Q: What is the starting design, and how does it sit on its target?

A: It is an 82-residue minibinder against a four helix bundle protein from an Acidobacteriota bacterium. Every structure and outcome here is computed, not measured.

Target: MAAEGKRIKSFEDLFIFREARELAKLVYAFTRQGPAAKDWGFVDQIRRSAVSVLSNIAEGFDRQSRPEFIRALFIARGSCAEVRAQLLVVLDQKYLPAKDHEEMSARCRRLSAGIYNLIRHLRRPISAKITNA

Starting binder: DESDESILFLIFEAVAFFAPDMSDEDMDEFEQALKEVLERGASNEEVEEVVAKFQEEQGLSPEDSEKVMDEAREILREFRGQ

The binder's helix 1 lies along the target's Ile8, Leu14, Phe15 and Leu118. Helix 2 faces the target's Arg120, His121 and Arg124, while helix 4 reaches its Phe15 and N-terminal loop.

Q: The first round changes binder glutamate 13 to alanine. What happens?

A: Glu13, in helix 1, rests against the target's Leu14, Phe15 and Leu118 and hydrogen-bonds to the backbone of Phe15 and Ile16. The mutant is predicted to bind worse. Alanine only grazes Leu118, and the missing hydrogen bonds and packing probably explain the loss.

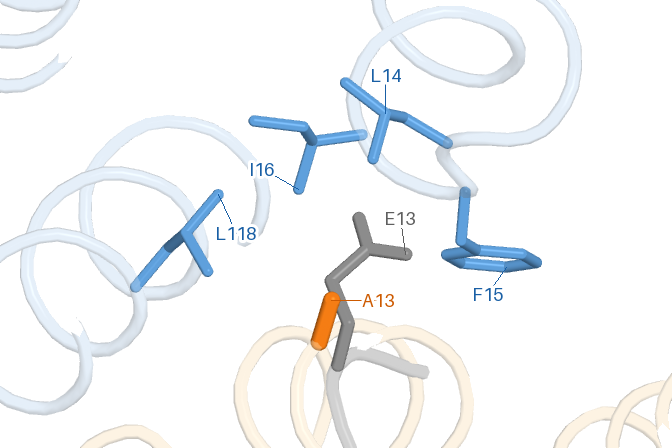
Glutamate 13 to alanine near target Leu14, Phe15, Ile16 and Leu118, with the old side chain gray, the new one orange and target residues blue. These views use one predicted model apiece and draw its polar contacts as dashes; the text follows the consensus of the predictions, so the two can differ.

Q: And leucine 10 to asparagine?

A: This helix 1 leucine touches the target's Ile8, Asp13 and Leu14. Predicted affinity is lower. Asparagine meets only Lys9, suggesting that a polar side chain cannot replace the hydrophobic contact.

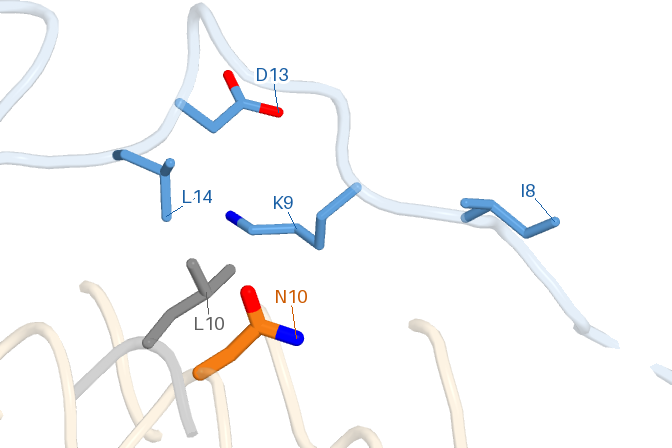
Leucine 10 to asparagine, with target Ile8, Lys9, Asp13 and Leu14.

Q: What about aspartate 24 to glutamate?

A: Asp24, in helix 2, forms salt bridges with the target's Arg120 and Arg124. Predicted binding is about the same. Glutamate keeps Arg120, and binder Glu31 picks up Arg124, perhaps compensating.

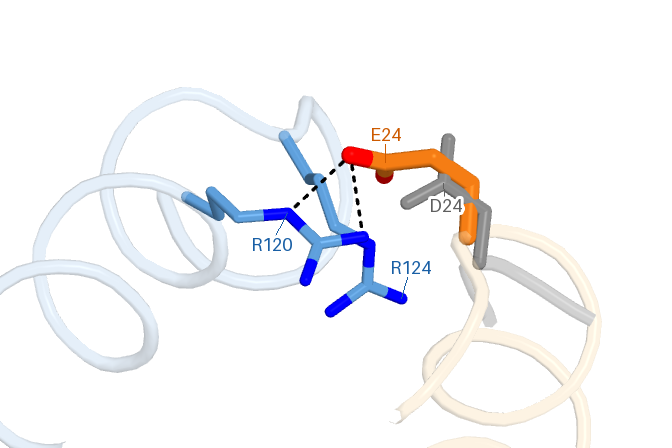
Aspartate 24 to glutamate, with target Arg120 and Arg124.

Q: Aspartate 28 to asparagine?

A: Also in helix 2, Asp28 pairs with the target's Arg124 and touches Lys129. The design ranks about level. Asparagine hydrogen-bonds to Arg124, which again pairs with binder Glu31, so this charge seems dispensable.

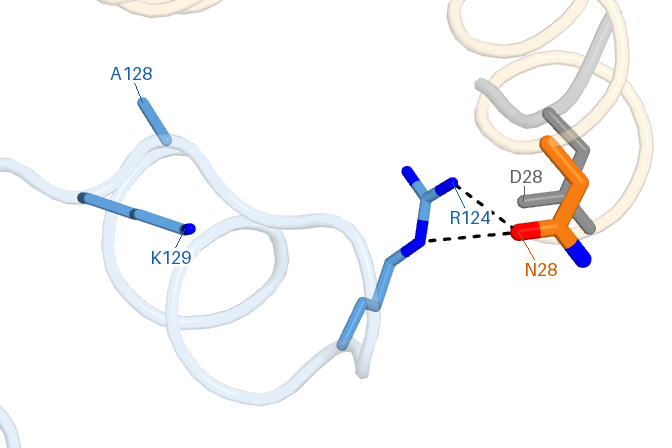
Aspartate 28 to asparagine, with target Arg124 and Lys129.

Q: How does glutamate 31 to histidine fare?

A: Glu31 leans on the target's His121 from helix 2. The mutation brings a predicted gain, and this design becomes the current lead. Histidine keeps His121 and adds Ile126, plausibly because a ring offers a broader packing surface. Binder Asp64 also gains a salt bridge to the target's Arg110, which may contribute.

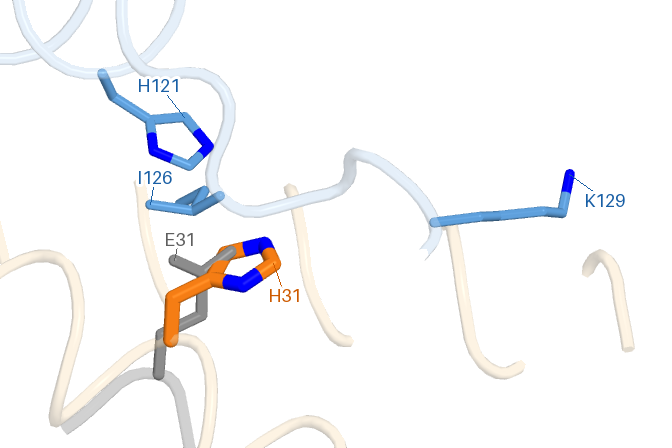
Glutamate 31 to histidine, with target His121 and Ile126.

Q: Next, serine 3 to leucine?

A: In the current lead, Ser3 at the start of helix 1 just brushes the target's Arg7. Predicted affinity hardly moves. Leucine merely skims Glu4 and Lys6, apparently finding no pocket.

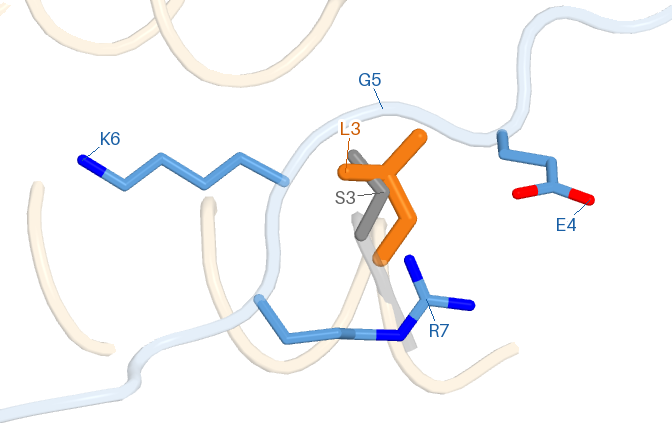
Serine 3 to leucine, with target Glu4, Lys6 and Arg7.

Q: Glutamate 78 to lysine?

A: Glu78, in helix 4, sits near the target's similarly charged Asp13. The swap is predicted to improve binding and joins the current lead. Lysine forms a salt bridge with Asp13, likely turning repulsion into attraction.

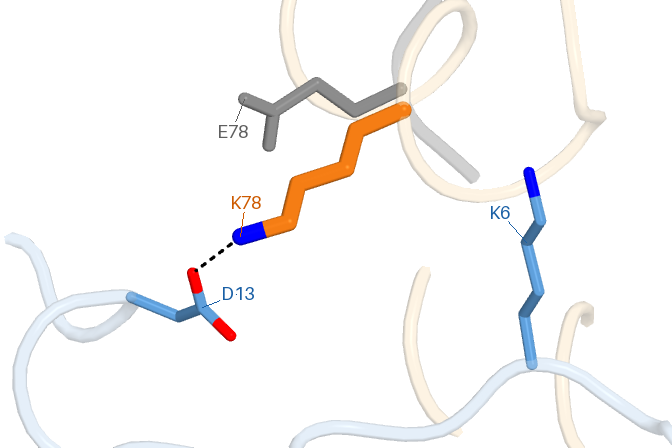
Glutamate 78 to lysine, with target Lys6 and Asp13.

Q: What does methionine 27 to threonine do?

A: Met27 reaches from helix 2 to the target's Arg120 and His121. The result is a predicted loss. Threonine scarcely reaches His121; this short, branched side chain probably cannot span the gap.

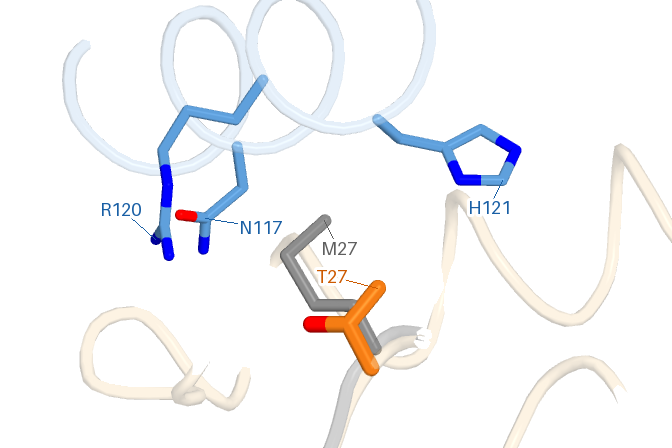
Methionine 27 to threonine, with target Arg120 and His121.

Q: This round combines serine 6 to tryptophan, aspartate 28 to valine and glutamate 39 to phenylalanine. What follows?

A: Ser6, in helix 1, touches the target's Ile8 and hydrogen-bonds to its backbone. Asp28 contacts Arg124 and Ile126, while Glu39, in helix 2, has no lasting partner. The combination ranks better, and all three enter the current lead.

Tryptophan spreads over the target's Lys9, Asp13 and Phe61 and hydrogen-bonds to Asp13. Valine rests on Arg124, and phenylalanine stays clear of the target. The tryptophan's wider footprint is a plausible cause, but no mutation can be credited alone.

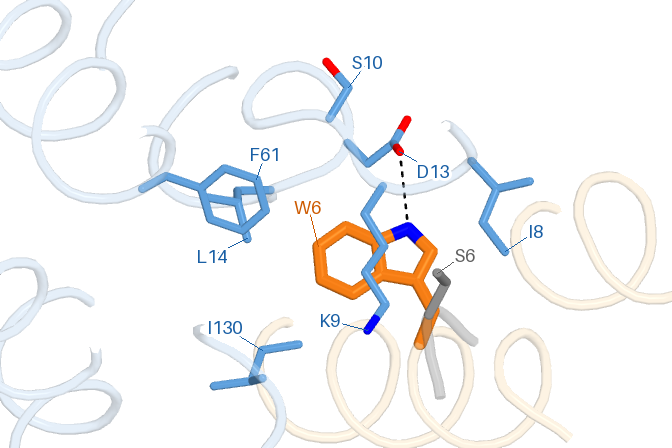
Serine 6 to tryptophan, with target Ile8, Lys9, Asp13 and Phe61.

Q: Proline 20 to isoleucine?

A: Pro20, in the loop after helix 1, lightly touches the target's Ala113, Asn117 and Arg120. There is no clear predicted change. Isoleucine settles against Ala113, a contact perhaps too small to matter.

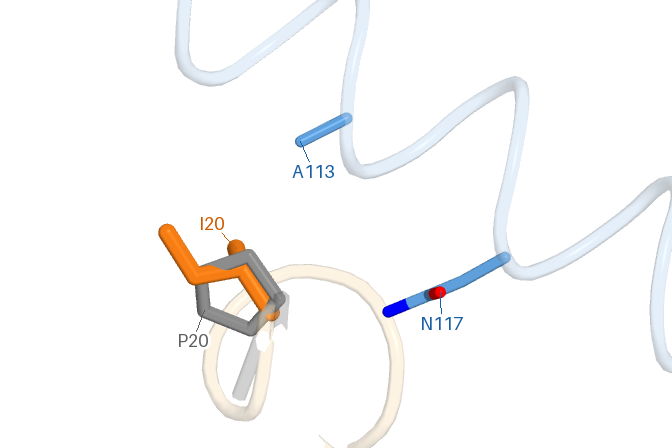
Proline 20 to isoleucine, with target Ala113 and Asn117.

Q: And leucine 10 to arginine?

A: Leu10 now lies against the target's Asp13 and Leu14. Predicted affinity is far lower. Arginine hydrogen-bonds to Asp13's backbone, but leaves Leu14 and approaches the positive Arg18. Binder Trp6 and Phe79 also lose Asp13. As with asparagine, giving up hydrophobic contact with Leu14 seems costly, and repulsion may add to it.

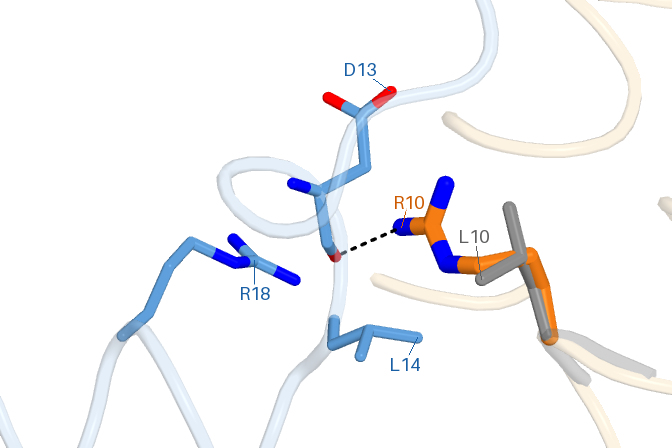
Leucine 10 to arginine, with target Asp13, Leu14 and Arg18.

Q: Glutamate 2 to glutamine?

A: Glu2, at the tip of helix 1, only skims the target's Lys9. The ranking is essentially unchanged. Glutamine finds no regular partner, so this position probably contributes little.

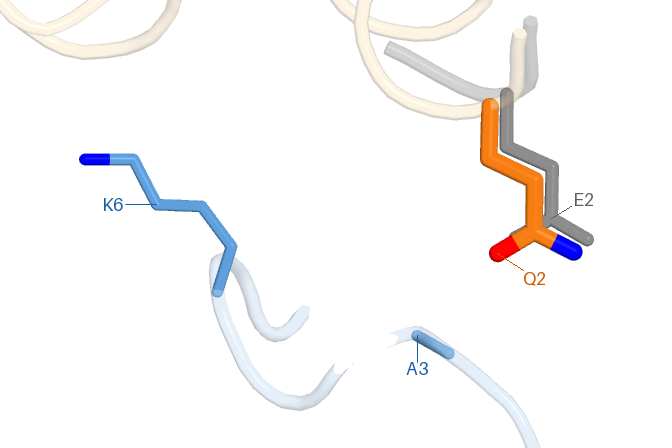
Glutamate 2 to glutamine, with target Ala3 and Lys6.

Q: What about phenylalanine 9 to lysine, leucine 10 to phenylalanine and glutamate 13 to arginine together?

A: All three helix 1 residues touch the target's Leu14. Phe9 and Glu13 also meet Leu118, and Glu13 holds the backbone of Phe15 and Ile16. This variant is predicted to bind far worse. It cannot be placed reliably, so its contacts are unknown. Positive charges on a hydrophobic patch and the loss of glutamate's hydrogen-bond acceptors are plausible causes, though the effects cannot be separated.

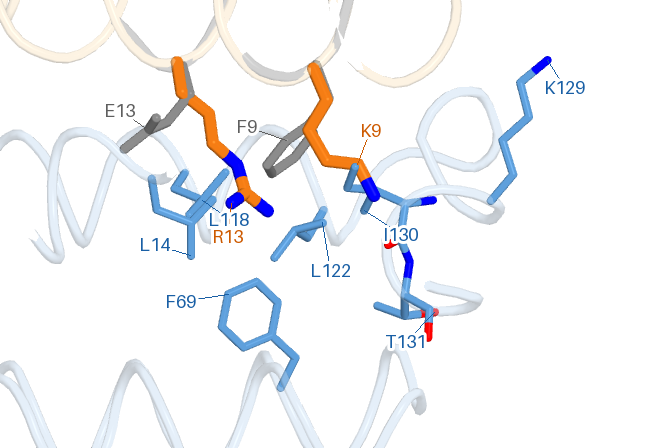
Glutamate 13 to arginine and phenylalanine 9 to lysine, overlaid on the earlier design's pose, with target Leu14, Leu118 and Leu122.

Q: Serine 3 to isoleucine?

A: Ser3 now grazes the target's Ile8. Predicted binding stays level. Isoleucine does nestle against Ile8, but contact at this edge seems to count for little.

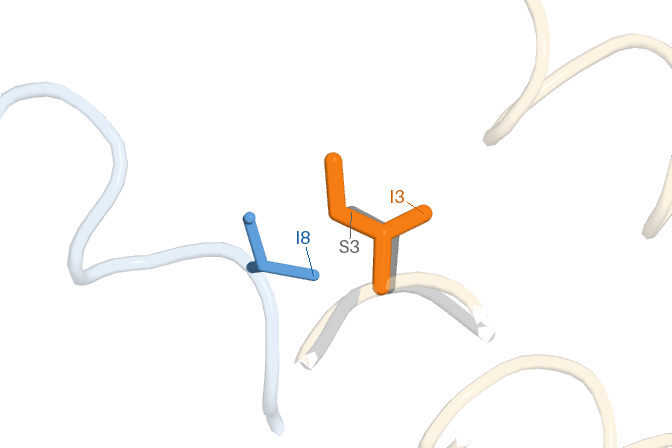
Serine 3 to isoleucine, with target Ile8.

Q: How about alanine 16 to lysine, phenylalanine 39 to leucine and phenylalanine 79 to tyrosine?

A: The backbone of Ala16, in helix 1, hydrogen-bonds to the target's Asn117. Phe39 has no stable contact, and Phe79, in helix 4, touches Ile8 and Asp13. Together they give a large predicted loss.

Tyrosine hydrogen-bonds to the target's Asp13 and Ile8 backbone, and leucine stays out of contact. Lysine only brushes Asn117 and His121, while binder Ala19 and Met22 lose their backbone bonds to Asn117 and Arg120. The long lysine may push that loop away, but this round does not isolate it.

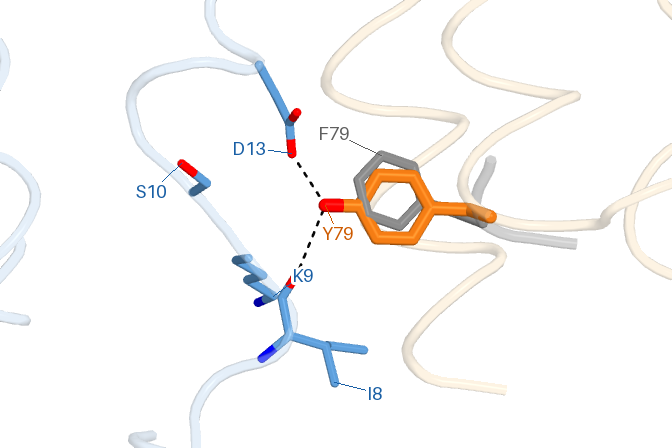
Phenylalanine 79 to tyrosine, with target Ile8, Lys9, Ser10 and Asp13.

Q: Phenylalanine 79 to tryptophan?

A: Phe79 again starts against the target's Ile8 and Asp13. Predicted affinity is similar. The larger ring shifts to Arg7 and Lys9, and binder Trp6 loses its hydrogen bond to Asp13, so the changes may cancel.

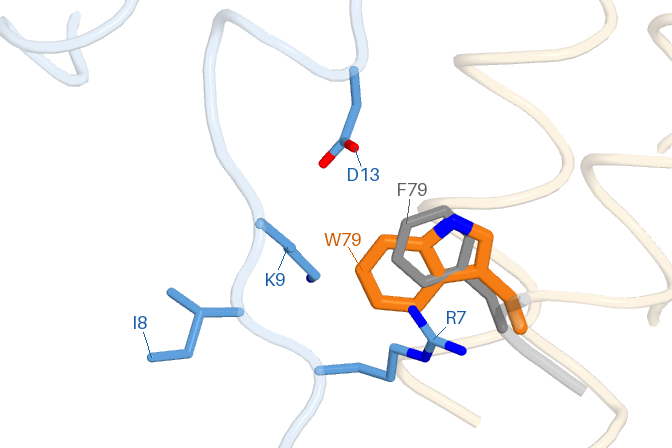
Phenylalanine 79 to tryptophan, with target Arg7, Ile8, Lys9 and Asp13.

Q: Serine 3 to methionine?

A: Ser3 still just reaches the target's Ile8. The mutant ranks about the same. Methionine makes no lasting contact, consistent with a peripheral position.

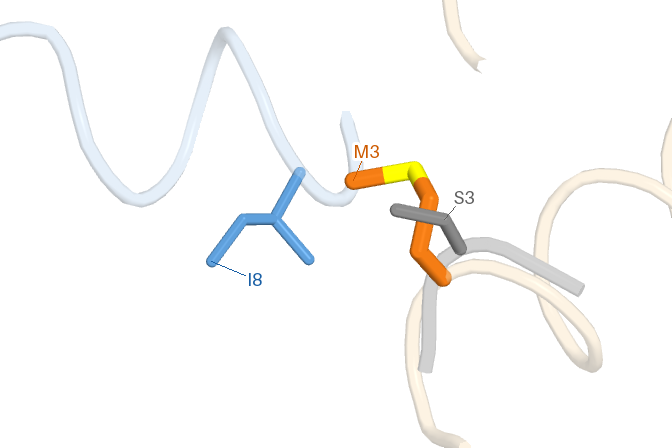
Serine 3 to methionine, with target Ile8.

Q: Which design comes out best?

A: The one carrying Trp6, Val28, His31, Phe39 and Lys78. It ranks far better than the start, with a confidently predicted interface.

Final binder: DESDEWILFLIFEAVAFFAPDMSDEDMVEFHQALKEVLFRGASNEEVEEVVAKFQEEQGLSPEDSEKVMDEAREILRKFRGQ

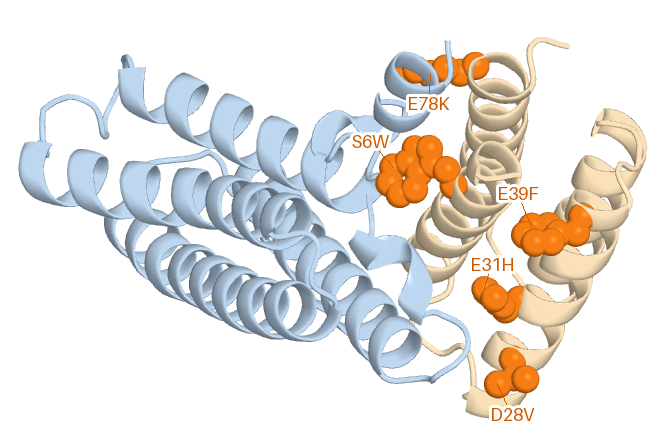
The final complex, with the target pale blue, the binder pale orange and side chains that differ from the start as orange spheres.

Q: What does this target want from a binder?

A: The predictions favor a helix laid over the target's Leu14, Phe15 and Leu118. Binder position 10 suits a hydrophobic leucine, and position 13 a glutamate that bonds to the target's backbone. Binder Phe9 and Phe17 fill out this face, though neither is varied alone.

Beside the target's His121, they favor a long side chain at binder position 27 and histidine at 31. Near its Asp13, they favor lysine at 78 and possibly tryptophan at 6. Binder positions 2, 3, 20, 24 and 28 tolerate the substitutions tried.

They argue against polar or positive residues at 10, shortening 13 or 27, and an acid at 78. Less certainly, they disfavor lysine at 9 or 16 and disturbing the binder's backbone bonds to the target's Asn117 and Arg120.